A binder for this site on 2-amino-4-hydroxy-6-hydroxymethyldihydropteridine pyrophosphokinase, from Enterobacterales, faces a surface of mixed chemistry. Along a helix and its neighbouring loops, tyrosines and aliphatic side chains lie among glutamines and charged groups. The problem is to cover the nonpolar parts without leaving the polar ones cut off from both water and bonding partners.

Target sequence: MTYTYIALGSNLNNPLQQIKKAIKSIDQISLTKRIKTSSFYQTKPYGFLNQPDYINAVVLLKTEINVYHFMQKIQTIELKQGRVRNLSNKWHSRIIDIDILLFGDLKICTSYLTIPHYDIYNRNFFLIPLYEITSNLVFPDGNKLSEILKKTSTNDIKII

Starting minibinder, 84 residues: QKEDEKFSEEELDKVAKIGEGIIANREKITSEEDKEALREIRKLVEAFRKGASNEDVVAFDFHLKRLVDYFTDEELEEFGFDFN

Co-folded model of the target and the binder:
């Protein structure tokens, strides 16, 4: 049994519904149960890039699947849902991002997989929902989530 | 618990078949960056035939993400991709 934190993000095609659909798909992963779900957060794109706002959330899961098989399951959900049929040839857009933030106490740092997520300390749309559902979290490197958050901007993020 | 549990031969064969389907249709892949992902896929399919590591499967999925948009859902299912 392993506790894992999964981040979800979308800024396309009714983002809140995309997040909810992805959570339903995650609930279908075998040997896995969802324990907590954060609020949904609206975030502005970095800078003034004229992009739609994102919706972000974090879920806590309890799973018996090892990290590599679990990642394959997550990748499949992301690939299937991220394919938006369009009358034009714009199939490359991703409407859903699903990221493993943490997987138990694992530290993995390879060319293709970094756990904890390689940018977790820098993204308020990961940290703020994560803090909501596990305020006392200590990262595998010993850093406390509460201390990381003190250095984190709260600009342009709000609960919806 | 089973962090280093390997993918089974059946699981590896399934992934290899997806890779083979993409390789057989490689003319659809047009950008130079995506052709690099295809070269990596070719190497990984060979590795699957010889016993792959868990990292090889992760690498395959990473490169596959660049290539899936060249194919329809029906083509990917025909190659063995499970949209379950």
């Amino acid at each position: 049994m392993t506790y894992t934190y999964i981040a979800l993000g979308s800024n396309l095609n009714n983002p809140l519904q995309q997040i909810k659909k992805a959570i339903k798909s995650i609930d279908q992963i075998s040997l896995t149960k969802r324990i907590k779900t954060s609020s949904f957060y609206q975030t502005k794109p970095y800078g003034f890039l004229n992009q739609p706002d994102y919706i972000n959330a974090v879920v806590l899961l309890k799973t018996e699947i090892n990290v590599y098989h679990f990642m394959q399951k997550i990748q499949t959900i992301e690939l299937k849902q991220g394919r938006v049929r369009n009358l034009s040839n714009k199939w490359h857009s991703r409407i859903i991002d699903i990221d493993i933030l943490l997987f138990g106490d694992l530290k993995i740092c390879t060319s293709y997989l970094t756990i904890p997520h390689y940018d977790i300390y820098n993204r308020n749309f990961f940290l703020i929902p994560l803090y909501e559902i596990t305020s006392n979290l200590v990262f595998p490197d010993g850093n406390k989530l509460s201390e990381i958050l003190k250095k984190t901007s709260t600009n342009d993020i709000k609960i919806i | 618990q089973k962090e280093d549990e390997k993918f089974s031969e059946e699981e590896l064969d399934k992934v290899a078949k997806i890779g083979e389907g993409i390789i057989a249709n490689r003319e659809k892949i047009t950008s130079e960056e995506d052709k690099e992902a295809l070269r990596e896929i070719r190497k990984l399919v060979e590795a699957f035939r010889k016993g792959a590591s868990n990292e090889d499967v992760v690498a395959f999925d990473f490169h596959l993400k660049r290539l899936v948009d060249y194919f329809t859902d029906e083509e990917l299912e025909e190659f063995g991709f499970d949209f379950n």

All structures and changes in binding described here are computed, and none is measured. Each mutant is compared with the reference, the best design up to that point. Residues belong to the binder unless marked as the target's.

## Positions 15 and 79

The first mutant changes V to D at position 15 and F to W at position 79, and it comes out ahead in the prediction. In helix 1, aspartate only grazes target Q72, as valine does, and neither residue at 79, in helix 4, makes lasting contact. Packing and backbone hydrogen bonding with target K80 pass from F83 to F81 and D82. These contacts do not explain the gain, but both replacements enter the reference.

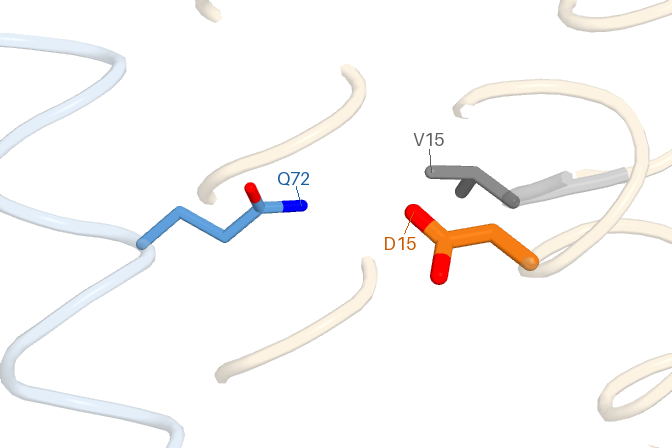
V to D at position 15 beside target Q72, with the old side chain gray, the new one orange and the target residue blue. These views use one predicted model apiece and draw its polar contacts as dashes; the text follows the consensus of the predictions, so the two can differ.

## Positions 59 and 62

Changing A to L at position 59 and F to S at position 62 is predicted to weaken binding greatly. Both original residues, in helix 3, rest against target Y112. Leucine keeps that contact, but serine merely brushes target Q75, and H63 loses its hydrogen bond to the tyrosine. Removing an aromatic partner may be costly, as may crowding by leucine.

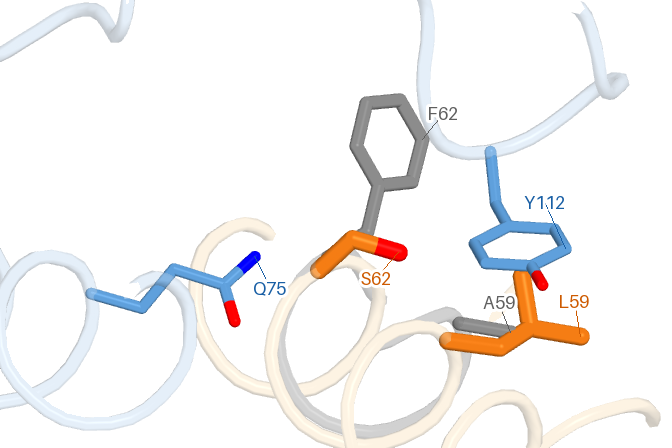
F to S at position 62 and A to L at position 59, with target Q75 and Y112.

## Positions 5 and 66

With E to R at position 5 and R to G at position 66, the mutant ranks far lower. Loop residue 5 goes from marginal contact to hydrogen bonding with target H69. In helix 3, residue 66 loses its backbone hydrogen bond to target K90, and L64 leaves target L79. Flexible glycine may destabilize the helix enough to outweigh the new bonds.

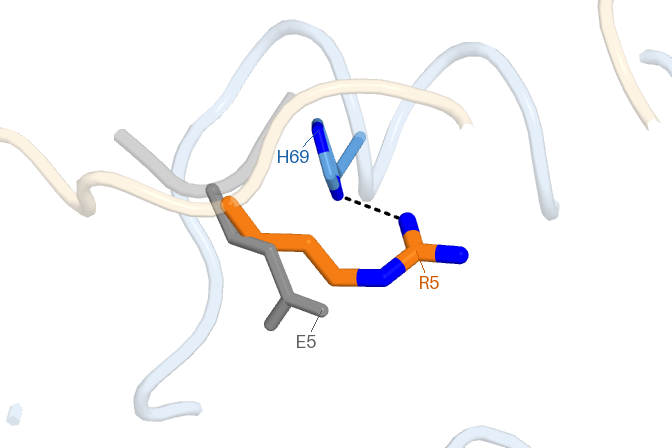
E to R at position 5 near target H69, with the old binder superimposed on the new pose.

## Positions 61 and 66

The pair D to T at position 61 and R to K at position 66 is predicted to strengthen binding greatly. Threonine lies against target Q75 as aspartate does, while lysine gives up the backbone bond to target K90. Elsewhere in helix 3, the V58 backbone gains a hydrogen bond to target Q75, and D69 settles against target R83. A neutral side chain at 61 is plausibly cheaper to bury than a carboxylate, though neither replacement is tested alone. This mutant becomes the reference.

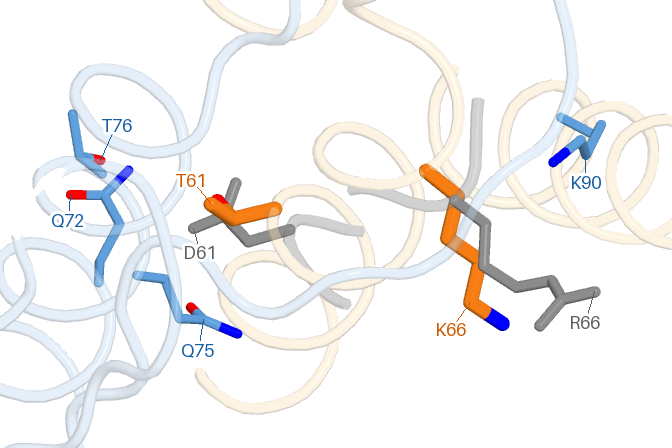
D to T at position 61 and R to K at position 66, with target Q72, Q75, T76 and K90.

## Positions 6 and 54

A mutant carrying K to T at position 6 and N to F at position 54 scores far below the reference. Loop residue 6 stays peripheral. Phenylalanine, in helix 3, keeps asparagine's contact with target Y68 and adds target H69, but F7 loses that tyrosine and E5 its backbone bond to target N66. The new ring may compete with the binder's own loop for space.

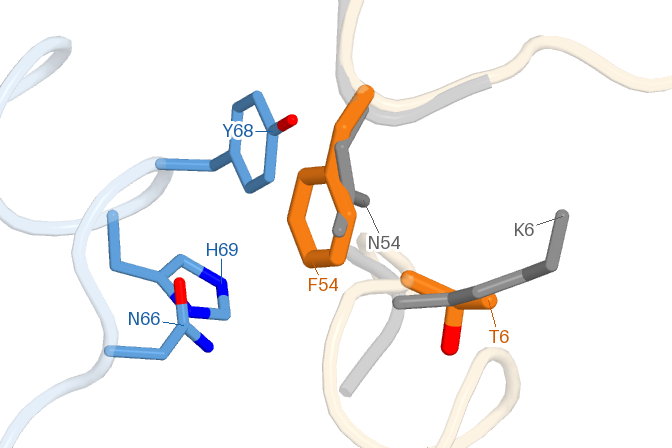
N to F at position 54 and K to T at position 6, with target N66, Y68 and H69.

## Positions 58 and 61

Together, V to A at position 58 and T to F at position 61 are predicted to impair binding. Phenylalanine reaches beyond target Q75 to target Q72 and L79. Alanine still meets target Y68 and Y112, but lacks valine's contact with target M71 and its backbone bond to target Q75. Wider coverage at 61 may not repay looser packing at 58.

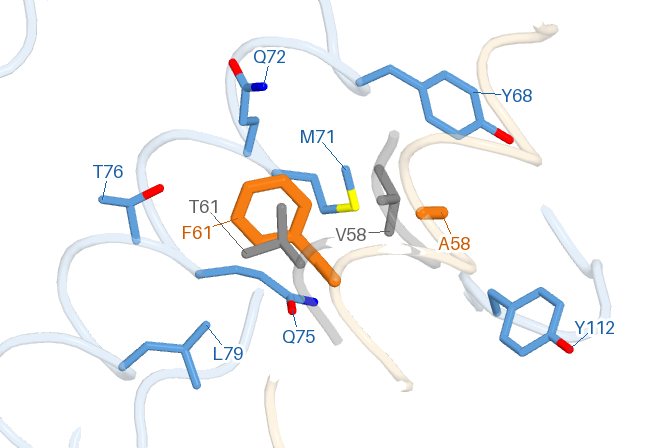
V to A at position 58 and T to F at position 61, among target Y68, M71, Q72, Q75, L79 and Y112.

## Positions 15 and 72

Changing D to Y at position 15 and T to R at position 72 leaves predicted binding essentially unchanged. Tyrosine adds a hydrogen bond to target Q72, where aspartate now has no lasting contact, and loop residue 72 stays at the fringe of target R83. The new bond may simply replace one to water. The reference stands.

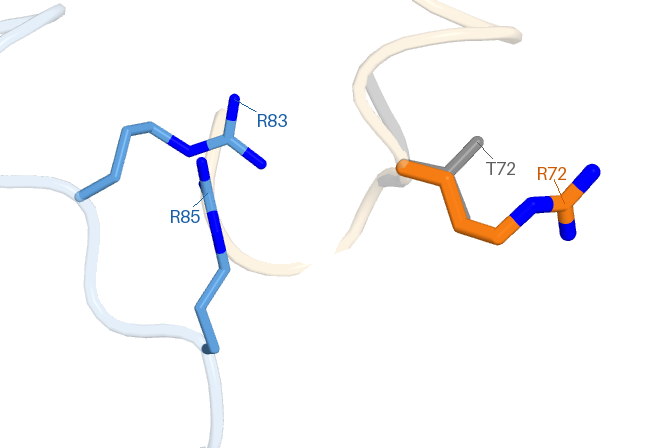
T to R at position 72, with target R83 and R85.

## Positions 76 and 83

The mutant with L to Y at position 76 and F to Q at position 83 comes out behind in the prediction. Tyrosine, in helix 4, presses against target R83, which leucine only skims, while loop residue 83 remains marginal. D69 loses its salt bridge to that arginine, suggesting that the added packing disturbs a more valuable charge pair.

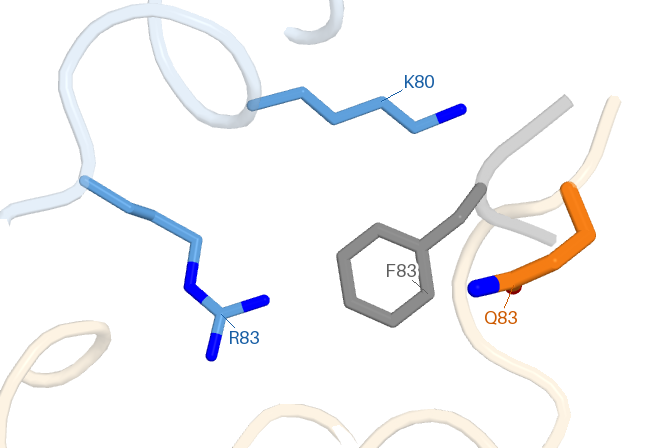
F to Q at position 83, with target K80 and R83.

## Positions 62 and 64

Combining F to Y at position 62 with L to T at position 64 gives a mutant that ranks lower. These helix 3 positions keep their respective partners, target Y112 and L79, but the salge between D69 and target R83 is again lost. Added hydroxyls may suit these nonpolar contacts poorly; why the distant bridge breaks is unclear.

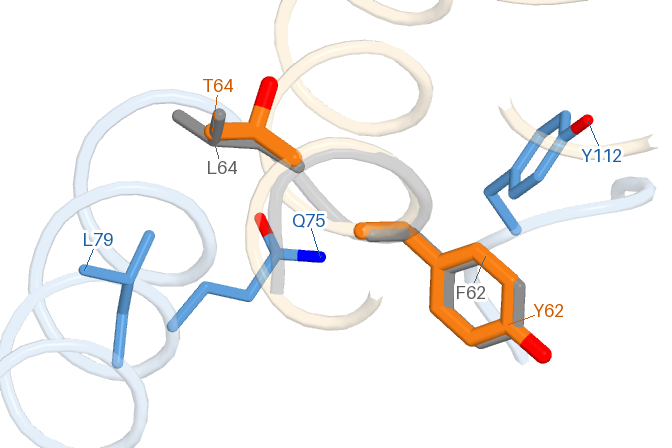
F to Y at position 62 and L to T at position 64, with target Q75, L79 and Y112.

## Positions 15 and 59

The replacements D to E at position 15 and A to Y at position 59 are predicted to impair binding severely. The longer glutamate gains a hydrogen bond to target Q72, and tyrosine keeps alanine's contact with target Y112. However, E55 loses its hydrogen bonds to target T110 and the backbone of target Y112. Bulk at 59 may displace this neighbour one helical turn away.

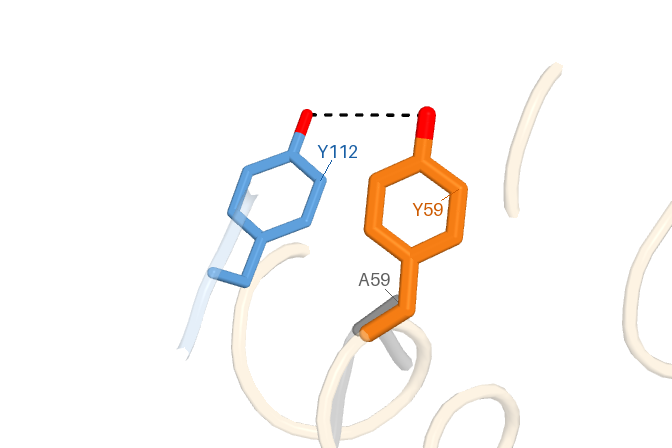
A to Y at position 59, with target Y112.

## Positions 5 and 68

With E to I at position 5 and V to L at position 68, the design falls far behind in the prediction. Residue 5 loses its backbone bond to target N66. Leucine, in helix 3, still meets target L79 but trades packing against target R83 for a backbone hydrogen bond, and D69 loses contact with target V84. Either disturbance could account for the drop.

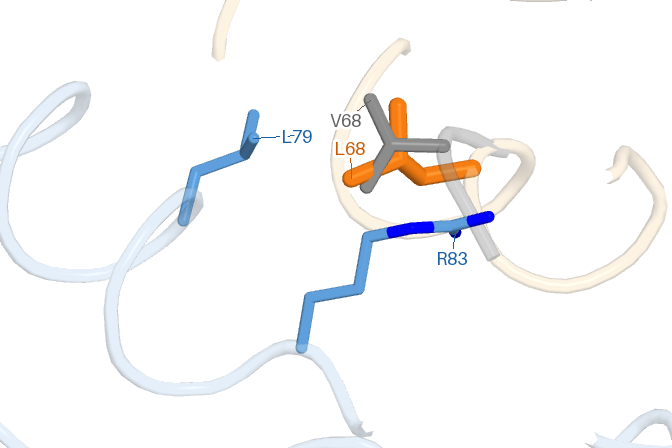
V to L at position 68, with target L79 and R83.

## Positions 57 and 69

The combination of V to L at position 57 and D to E at position 69 scores far below the reference. Both lie in helix 3, where residue 57 loses only a faint contact with target Q72. Aspartate forms a salt bridge with target R83 and a hydrogen bond to the backbone of target V84, whereas glutamate makes neither. Since the charge is unchanged, side-chain length appears to matter.

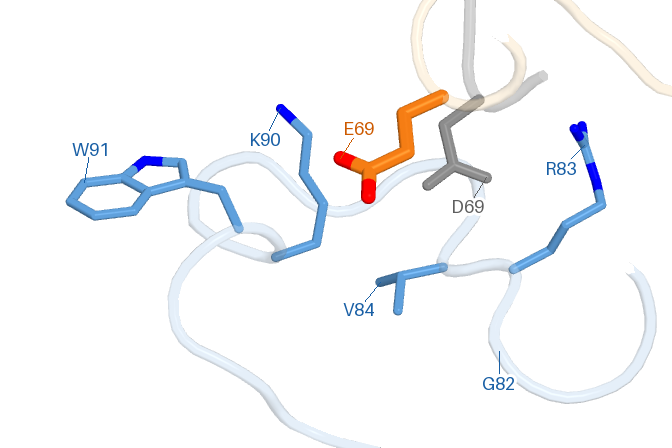
D to E at position 69, with target R83, V84 and K90.

## Positions 7 and 69

Changing F to H at position 7 and D to N at position 69 is predicted to weaken binding sharply. Phenylalanine spans target Y68, H69 and Q72, while the more polar histidine retains only target H69. Asparagine preserves the bond to the backbone of target V84 but, being neutral, cannot form the salt bridge. Both losses probably contribute.

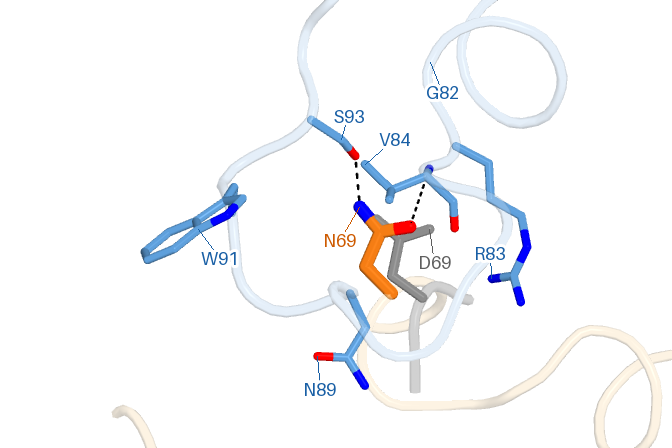
D to N at position 69, with target G82, R83 and V84.

## Positions 2 and 7

A mutant with K to S at position 2 and F to N at position 7 ranks far lower. Neither new loop residue holds on to the target, so the backbone bond from residue 2 to target N66 disappears along with all of F7's packing. New hydrogen bonds from D15 and T61 to target Q72 apparently cannot compensate.

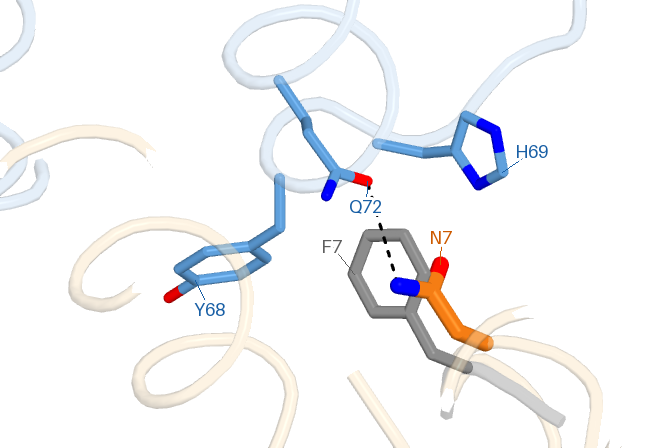
F to N at position 7, with target Y68, H69 and Q72.

## Positions 59 and 81

Pairing A to I at position 59 with F to Y at position 81 puts the mutant far behind in the prediction. Loop residue 81 still lies against target L79 and K80, and residue 59 against target Y112. Yet E55 and V58 both lose contact with that tyrosine, again suggesting that a large residue at 59 pushes its neighbours away.

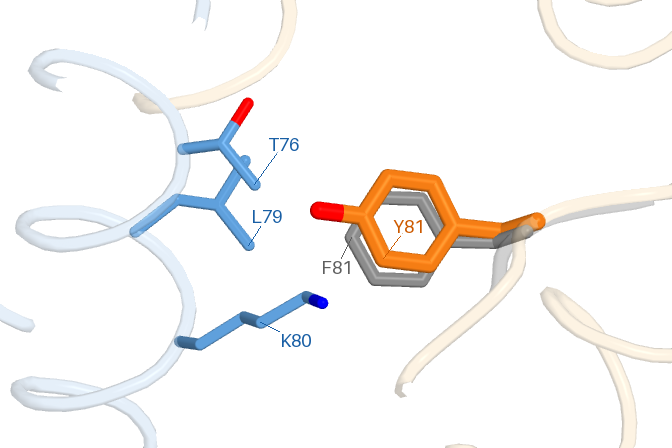
F to Y at position 81, with target T76, L79 and K80.

## The design and the site

The best design carries V to D at position 15, D to T at position 61, R to K at position 66 and F to W at position 79. It ranks far higher than the start, and its interface is predicted with confidence.

Final sequence: QKEDEKFSEEELDKDAKIGEGIIANREKITSEEDKEALREIRKLVEAFRKGASNEDVVAFTFHLKKLVDYFTDEELEEWGFDFN

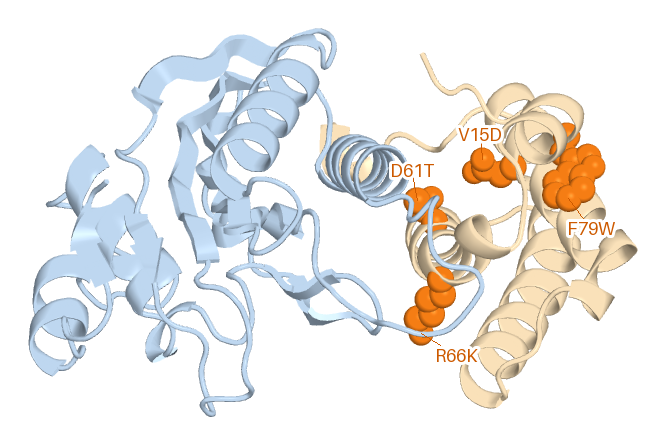
The final complex, with the target pale blue, the binder pale orange and side chains that differ from the start as orange spheres.

The predictions favor a closely fitted helix 3. It presents valine at 58 to target Y68, M71 and Y112, a small alanine at 59 and an aromatic phenylalanine at 62 to target Y112, neutral threonine at 61 to target Q75, and aliphatic L64 and V68 to target L79. Acidic residues flank this patch: E55 bonds to target T110 and Y112, while D69 and D73 pair with target R83. Position 69 appears to need both the charge and the short reach of aspartate. From the loops, the F7 ring covers target Y68, H69 and Q72, and the F81 ring covers target L79 and K80.

Because the replacements come in pairs, individual preferences remain inferences. Within that limit, the predictions favor avoiding bulk at 54 and 59, polar residues at 7 and 62, glycine at 66, and new contacts that cost the existing bonds of E55 or D69.